Biochemist: What is the target?

Structural biologist: An SRPBCC family protein from Nevskiaceae, possibly just one domain of it. The site combines a largely hydrophobic helical stretch with neighboring loops, and the binder is a nanobody. All structures and binding effects here are model predictions, not experimental findings.

Biochemist: Here are the sequences, numbered sequentially along each chain, with no antibody numbering scheme.

Target: MKVGIQIKRGLNIPLPYEQMLPLLQDVEGTIRRFPRLRKLTRLRKKNSYLWEMKSIGSKIVNISHEVSYAAQYDIDPAKGEIRWTAIPKHGNATLEGRFRLKDLGGQTRLIVEMQGELRDVPVPLMYRLVAPPFIQGRFIYLVDSFLQRTGEAVTGRPLPANDSI

Starting nanobody: QVQLQESGGGLVQAGGSLRLSCVASGRTISNDLVVWFRQAPGKERKFVAAIYLDVPQYAESVKGRFTISRDNAKNTVHLQMNSLKPEDTAVYYCHSFDLRYDKYYWGKGTQVTVSS

The starting nanobody is the current lead, and each round edits whichever design holds that place. Is binding impaired by L99Y?

Structural biologist: Yes, severely, according to the prediction. The binder's L99, in CDR3, lies against target F134, G137, R138 and Y141, and its backbone hydrogen-bonds to R138. With tyrosine, the model cannot place the nanobody reliably. A rigid ring with a polar tip may be a poor match for the space leucine fills.

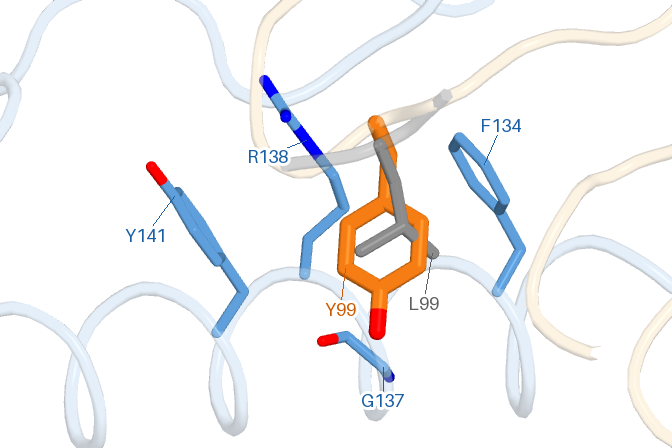
L99Y on the earlier pose near target F134, G137, R138 and Y141, with the old side chain gray, the new one orange and target residues blue. Only one of the repeated predictions is pictured each time, with dashes for its possible hydrogen bonds; the description keeps to bonds found in a majority of the models.

Biochemist: Claim: the L99R variant and the current lead bind about equally. True or false?

Structural biologist: False; the variant is predicted to bind far worse, with no dependable pose. Arginine would put a positive charge beside target R138 and give up leucine's branched, nonpolar shape. With tyrosine also faring badly, I infer that this spot prefers a compact hydrophobic group.

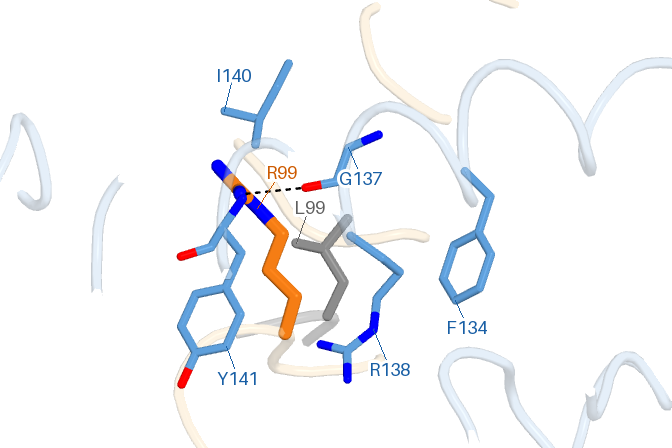
L99R with target F134, G137, R138, I140 and Y141.

Biochemist: Is Y52W harmful or helpful?

Structural biologist: Harmful, in the model. The binder's Y52, in CDR2, rests on target P133 and F134, good partners for an aromatic ring. Tryptophan is aromatic too, but leaves the pose uncertain, so its double ring may be too wide.

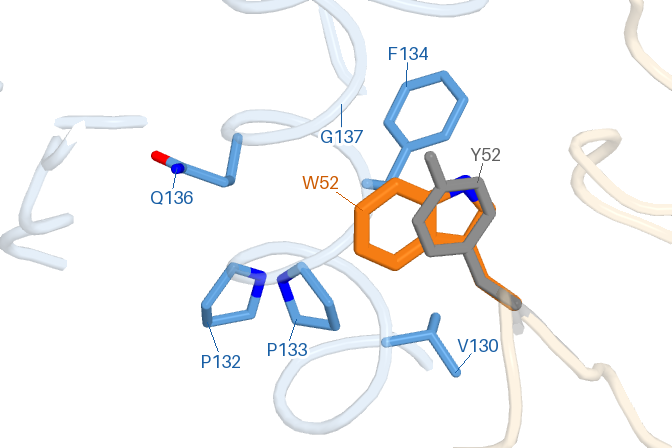
Y52W on the earlier pose, near target V130, P133, F134 and G137.

Biochemist: Is L33Y a gain-of-affinity edit?

Structural biologist: No, it sharply reduces predicted affinity. The binder's L33, in CDR1, touches both target V61 and F134, bridging a loop and the helix. No convincing complex emerges with tyrosine, which probably needs more room than that nonpolar gap offers.

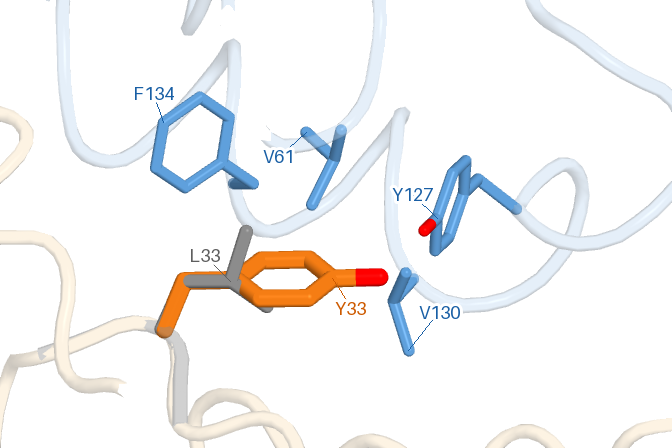
L33Y on the earlier pose, near target V61, Y127, V130 and F134.

Biochemist: What's the binding verdict on Y52D+V55G+L99H?

Structural biologist: Unfavorable: much weaker predicted binding, and no trustworthy pose. The binder's V55, in CDR2, normally covers target L129, V130 and P133, and glycine has no side chain to do that. Meanwhile, positions 52 and 99 turn more polar. All three edits plausibly weaken hydrophobic packing, but their effects can't be separated.

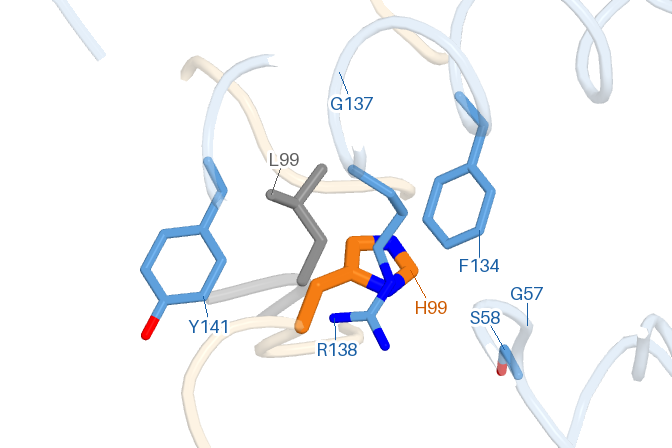
L99H on the earlier pose, near target F134, G137, R138 and Y141.

Biochemist: True or false: compared with the current lead, V55W changes binding very little.

Structural biologist: False; predicted binding deteriorates. Tryptophan leaves valine's patch on target L129, V130 and P133 and meets target I140 instead, while the binder's N31 picks up target I165. Apparently those contacts don't make up for the fit of a small side chain on the original patch.

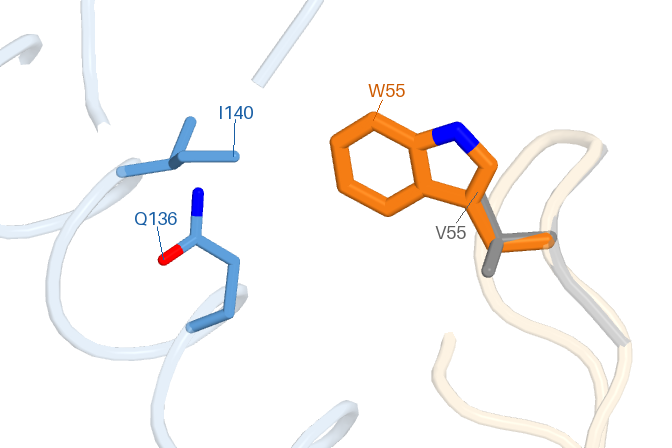
V55W near target Q136 and I140, with the old binder laid onto the new pose.

Biochemist: Is binding impaired by Q57W+L99W+D102L?

Structural biologist: Yes, heavily in the model, which finds no reliable arrangement. The binder's Q57, in CDR2, hydrogen-bonds to the target backbone at L125, M126, R128, L129 and V130, a network tryptophan is unlikely to reproduce. Its D102, in CDR3, forms salt bridges with target R36 and R138, which leucine cannot. Position 99 also gains bulk, so any of the three could be responsible.

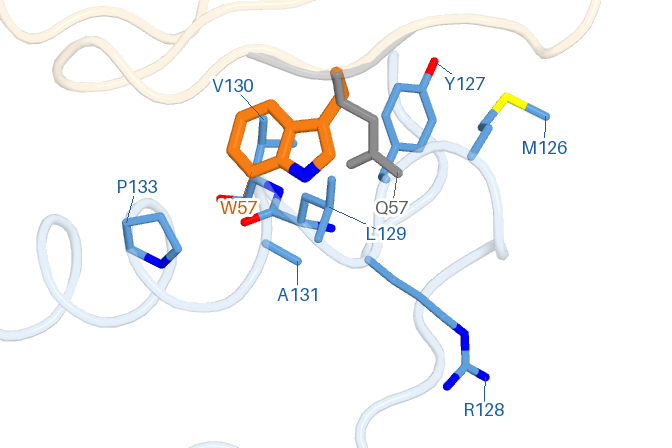
Q57W on the earlier pose, near target M126, Y127, R128, L129 and V130.

Biochemist: Claim: the Y52V+L99D+Y101V variant and the current lead bind about equally. True or false?

Structural biologist: False; expected binding is far worse, and the pose is unresolved. The binder's Y101, in CDR3, only grazes target Y141, so I suspect the other edits more. One removes the ring from target P133 and F134, and the other puts a charge in leucine's hydrophobic spot. This round isolates neither.

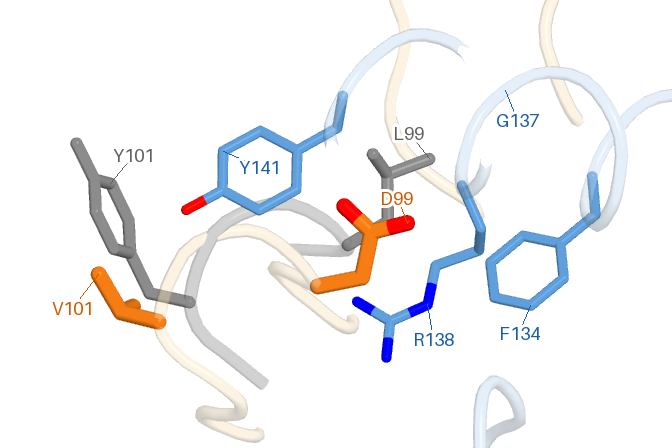
L99D+Y101V on the earlier pose, near target F134, G137, R138 and Y141.

Biochemist: Is L33F harmful or helpful?

Structural biologist: Harmful, by the prediction, though less so than tyrosine. Phenylalanine keeps target F134 and reaches V130 and P133, but gives up V61, and the nanobody shifts. Both rings fall short of leucine, which suggests that shape matters here as well as hydrophobicity.

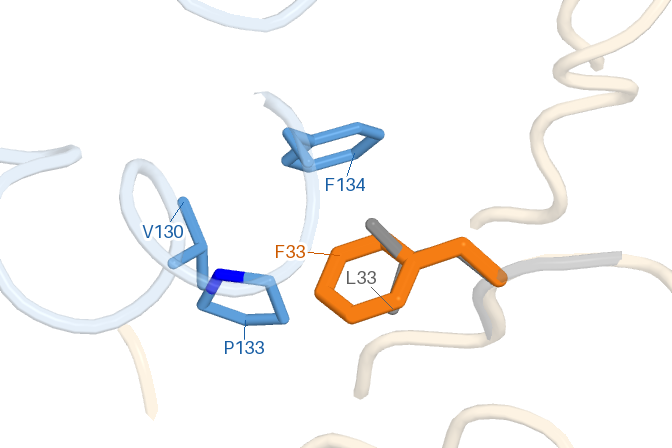
L33F near target V130, P133 and F134, with the old binder laid onto the new pose.

Biochemist: Is P56T+Q57S+D102E a gain-of-affinity combination?

Structural biologist: No, computed affinity falls, and the nanobody docks differently. The binder's P56, in CDR2, only brushes target L129 and V130, and T56 holds no consistent contact. The shorter S57 keeps just the backbone hydrogen bond to target L129 and touches P133. E102 meets target S58 and I60 instead of the two arginines. Both polar anchors are disrupted, though I can't assign that to one edit.

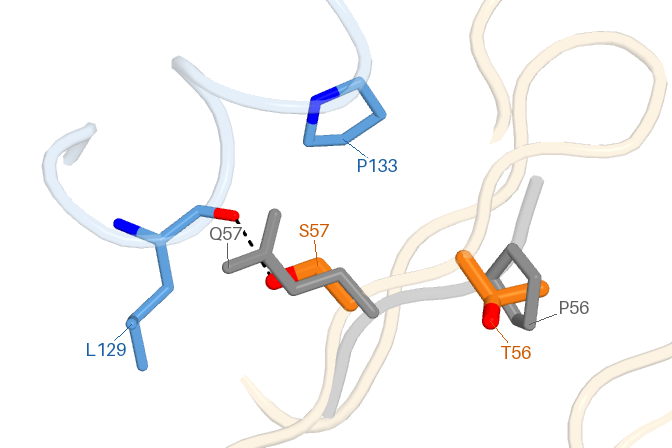
P56T+Q57S near target L129 and P133, with the old binder laid onto the new pose.

Biochemist: What's the binding verdict on P56T+D102E+Y104D?

Structural biologist: Favorable: stronger predicted binding, so this becomes the current lead. E102 keeps the salt bridges to target R36 and R138 and also lies against R138, perhaps thanks to its extra methylene. In CDR3, Y104 has no lasting target contact, whereas D104 touches target I60. T56 stays peripheral. No single edit can take the credit, but two are shared with the previous round, which points to Q57S as a liability there, Y104D as an asset here, or both.

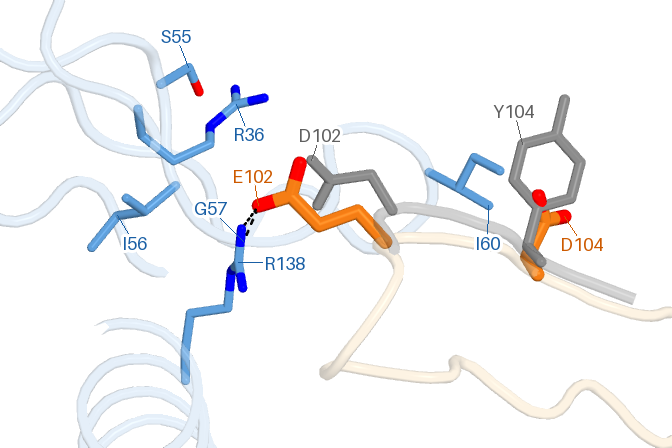
D102E+Y104D with target R36, S55, G57, I60 and R138.

Biochemist: True or false: compared with the current lead, Y52F changes binding very little.

Structural biologist: False; modelled binding improves, and the edit joins the current lead. The ring still sits on target P133 and F134, and losing the hydroxyl may suit those nonpolar neighbors. New contacts appear at the target's C-terminal tail: the binder's N31, in CDR1, hydrogen-bonds to the D163 backbone, while its R100, in CDR3, hydrogen-bonds to the N162 backbone and forms a salt bridge with D163. How the edit brings those about is unclear.

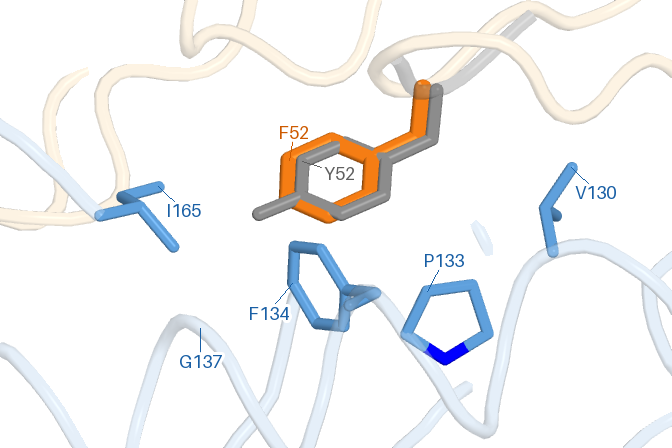
Y52F with target V130, P133, F134, G137 and I165.

Biochemist: Is binding impaired by F52W?

Structural biologist: Yes, greatly, the model says. Phenylalanine's fit on target P133 and F134 gives way to an uncertain pose. Tryptophan now trails both tyrosine and phenylalanine here, consistent with room for only one ring.

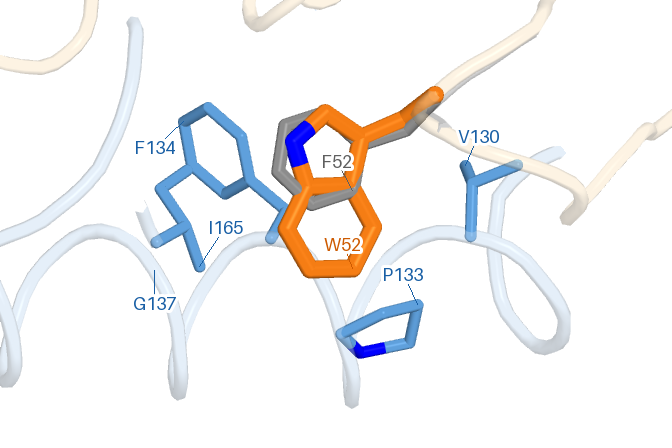
F52W on the earlier pose, near target V130, P133, F134 and I165.

Biochemist: Claim: the V55T variant and the current lead bind about equally. True or false?

Structural biologist: True, about equally in the prediction. Threonine has nearly valine's shape and touches the same target residues, L129, V130 and P133. This position seems to tolerate a hydroxyl better than tryptophan's bulk. With no gain, the current lead keeps valine.

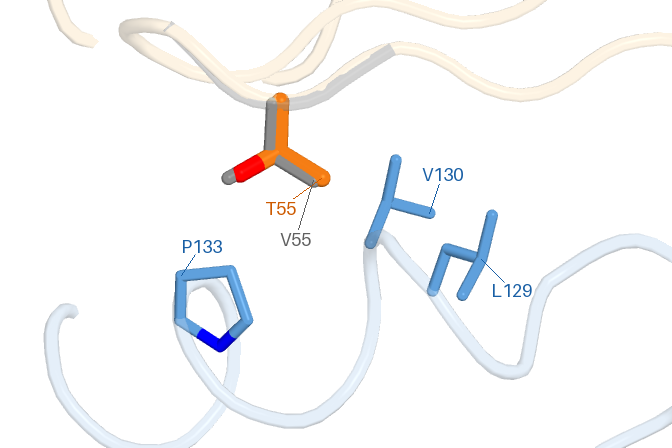
V55T with target L129, V130 and P133.

Biochemist: Is N31G+L33S+F52Y harmful or helpful?

Structural biologist: Very harmful, as modelled, with no credible pose. Glycine removes the binder side chain that sits by target D163 and I165. Serine is small and polar where leucine now touches target V61, V130 and F134. F52Y undoes an earlier gain, but tyrosine is compatible with a defined pose in earlier designs, so the CDR1 edits probably contribute.

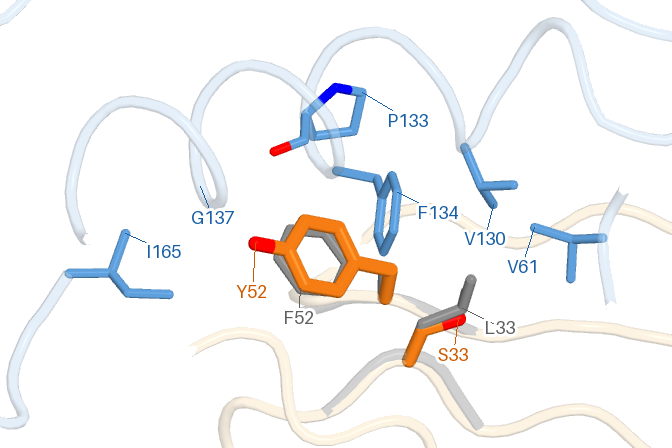
L33S+F52Y on the earlier pose, near target V61, V130, P133 and F134.

Biochemist: Is D104W a gain-of-affinity edit?

Structural biologist: No, expected affinity drops steeply. Aspartate touches target I60, whereas tryptophan hydrogen-bonds to S58 and lies against S58, V61 and F134. The nanobody shifts, and its V35, F37 and F47 gain contacts with target V130, M126 and L129, respectively. But binder N31 loses the target's tail, and binder L33 loses V61. The new contacts seem to come at the expense of a better overall fit.

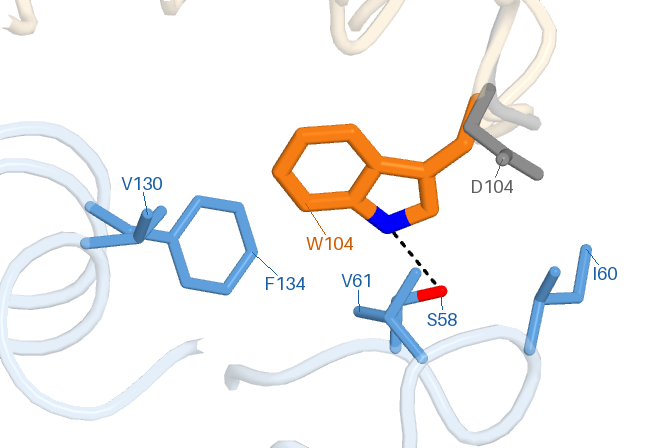
D104W near target S58, I60, V61 and F134, with the old binder laid onto the new pose.

Biochemist: What's the binding verdict on A50P?

Structural biologist: Favorable: the model predicts stronger binding, and this becomes the current lead. The binder's A50, in CDR2, touches only target V130, while proline reaches Y127 as well. Its compact ring may fill that hydrophobic space better and stiffen the backbone. The gain comes even though binder Q57 loses its hydrogen bond to the target's V130 backbone.

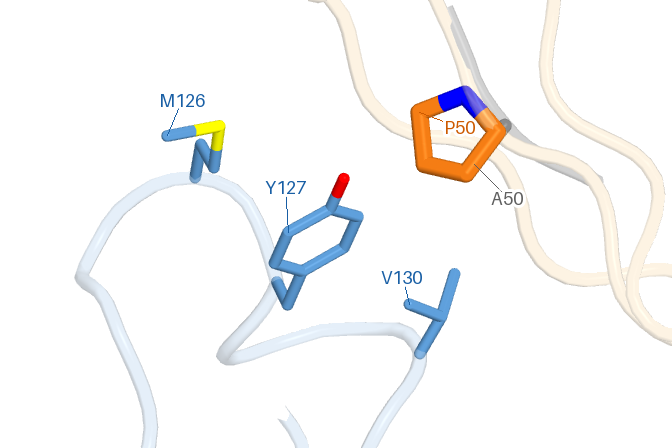
A50P with target M126, Y127 and V130.

Biochemist: True or false: compared with the current lead, which now carries P50, D104W changes binding very little.

Structural biologist: False; predicted binding deteriorates badly. In this lead, D104 hydrogen-bonds to target S58 and touches I60, and tryptophan keeps only I60. Binder L33 again loses target V61, and binder Q57 loses its backbone hydrogen bonds to target L125 and M126. In both backgrounds, bulk here appears to disturb other parts of the interface.

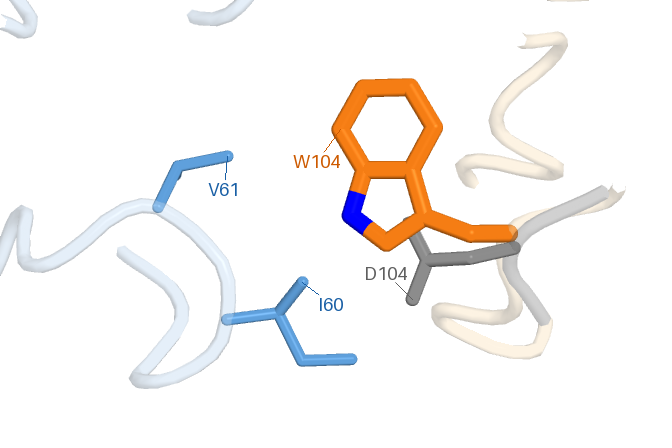
D104W near target I60 and V61, with the old binder laid onto the new pose.

Biochemist: Which design is best overall?

Structural biologist: The one carrying A50P+Y52F+P56T+D102E+Y104D. It is predicted to bind far better than the starting nanobody, and the model is confident about its interface.

Final nanobody: QVQLQESGGGLVQAGGSLRLSCVASGRTISNDLVVWFRQAPGKERKFVAPIFLDVTQYAESVKGRFTISRDNAKNTVHLQMNSLKPEDTAVYYCHSFDLRYEKDYWGKGTQVTVSS

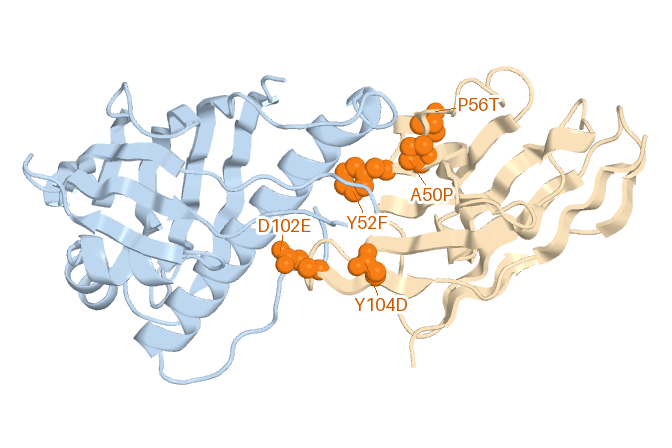
The whole final complex, with the target pale blue, the binder pale orange and side chains that differ from the start as orange spheres.

Biochemist: So what does this target want from a binder?

Structural biologist: The predictions favor closely fitted hydrophobic side chains around target F134: leucine at binder positions 33 and 99, and phenylalanine at 52, with F97 alongside. Next to target V130, they favor proline at 50 and a small branched residue, valine or threonine, at 55. The binder's framework also takes part, with F47 on target M126 and Y127, and F37 and W106 joining CDR3's H95 on target I60, though no round tests those.

Around that core, the preferred designs keep binder Q57 for the target backbone between L125 and L129, an acidic residue at 102 for target R36 and R138, and aspartate at 104 beside target S58 and I60. Binder N31 and R100 engage the target's tail. Support for 31, 57 and 102 comes from contacts and combined edits, so it is less direct.

The predictions argue against tryptophan at 52, 55 or 104, aromatic rings at 33, tyrosine or arginine at 99, and combinations that strip out hydrophobic packing or polar anchors. On this surface, they favor a close fit over a bigger side chain.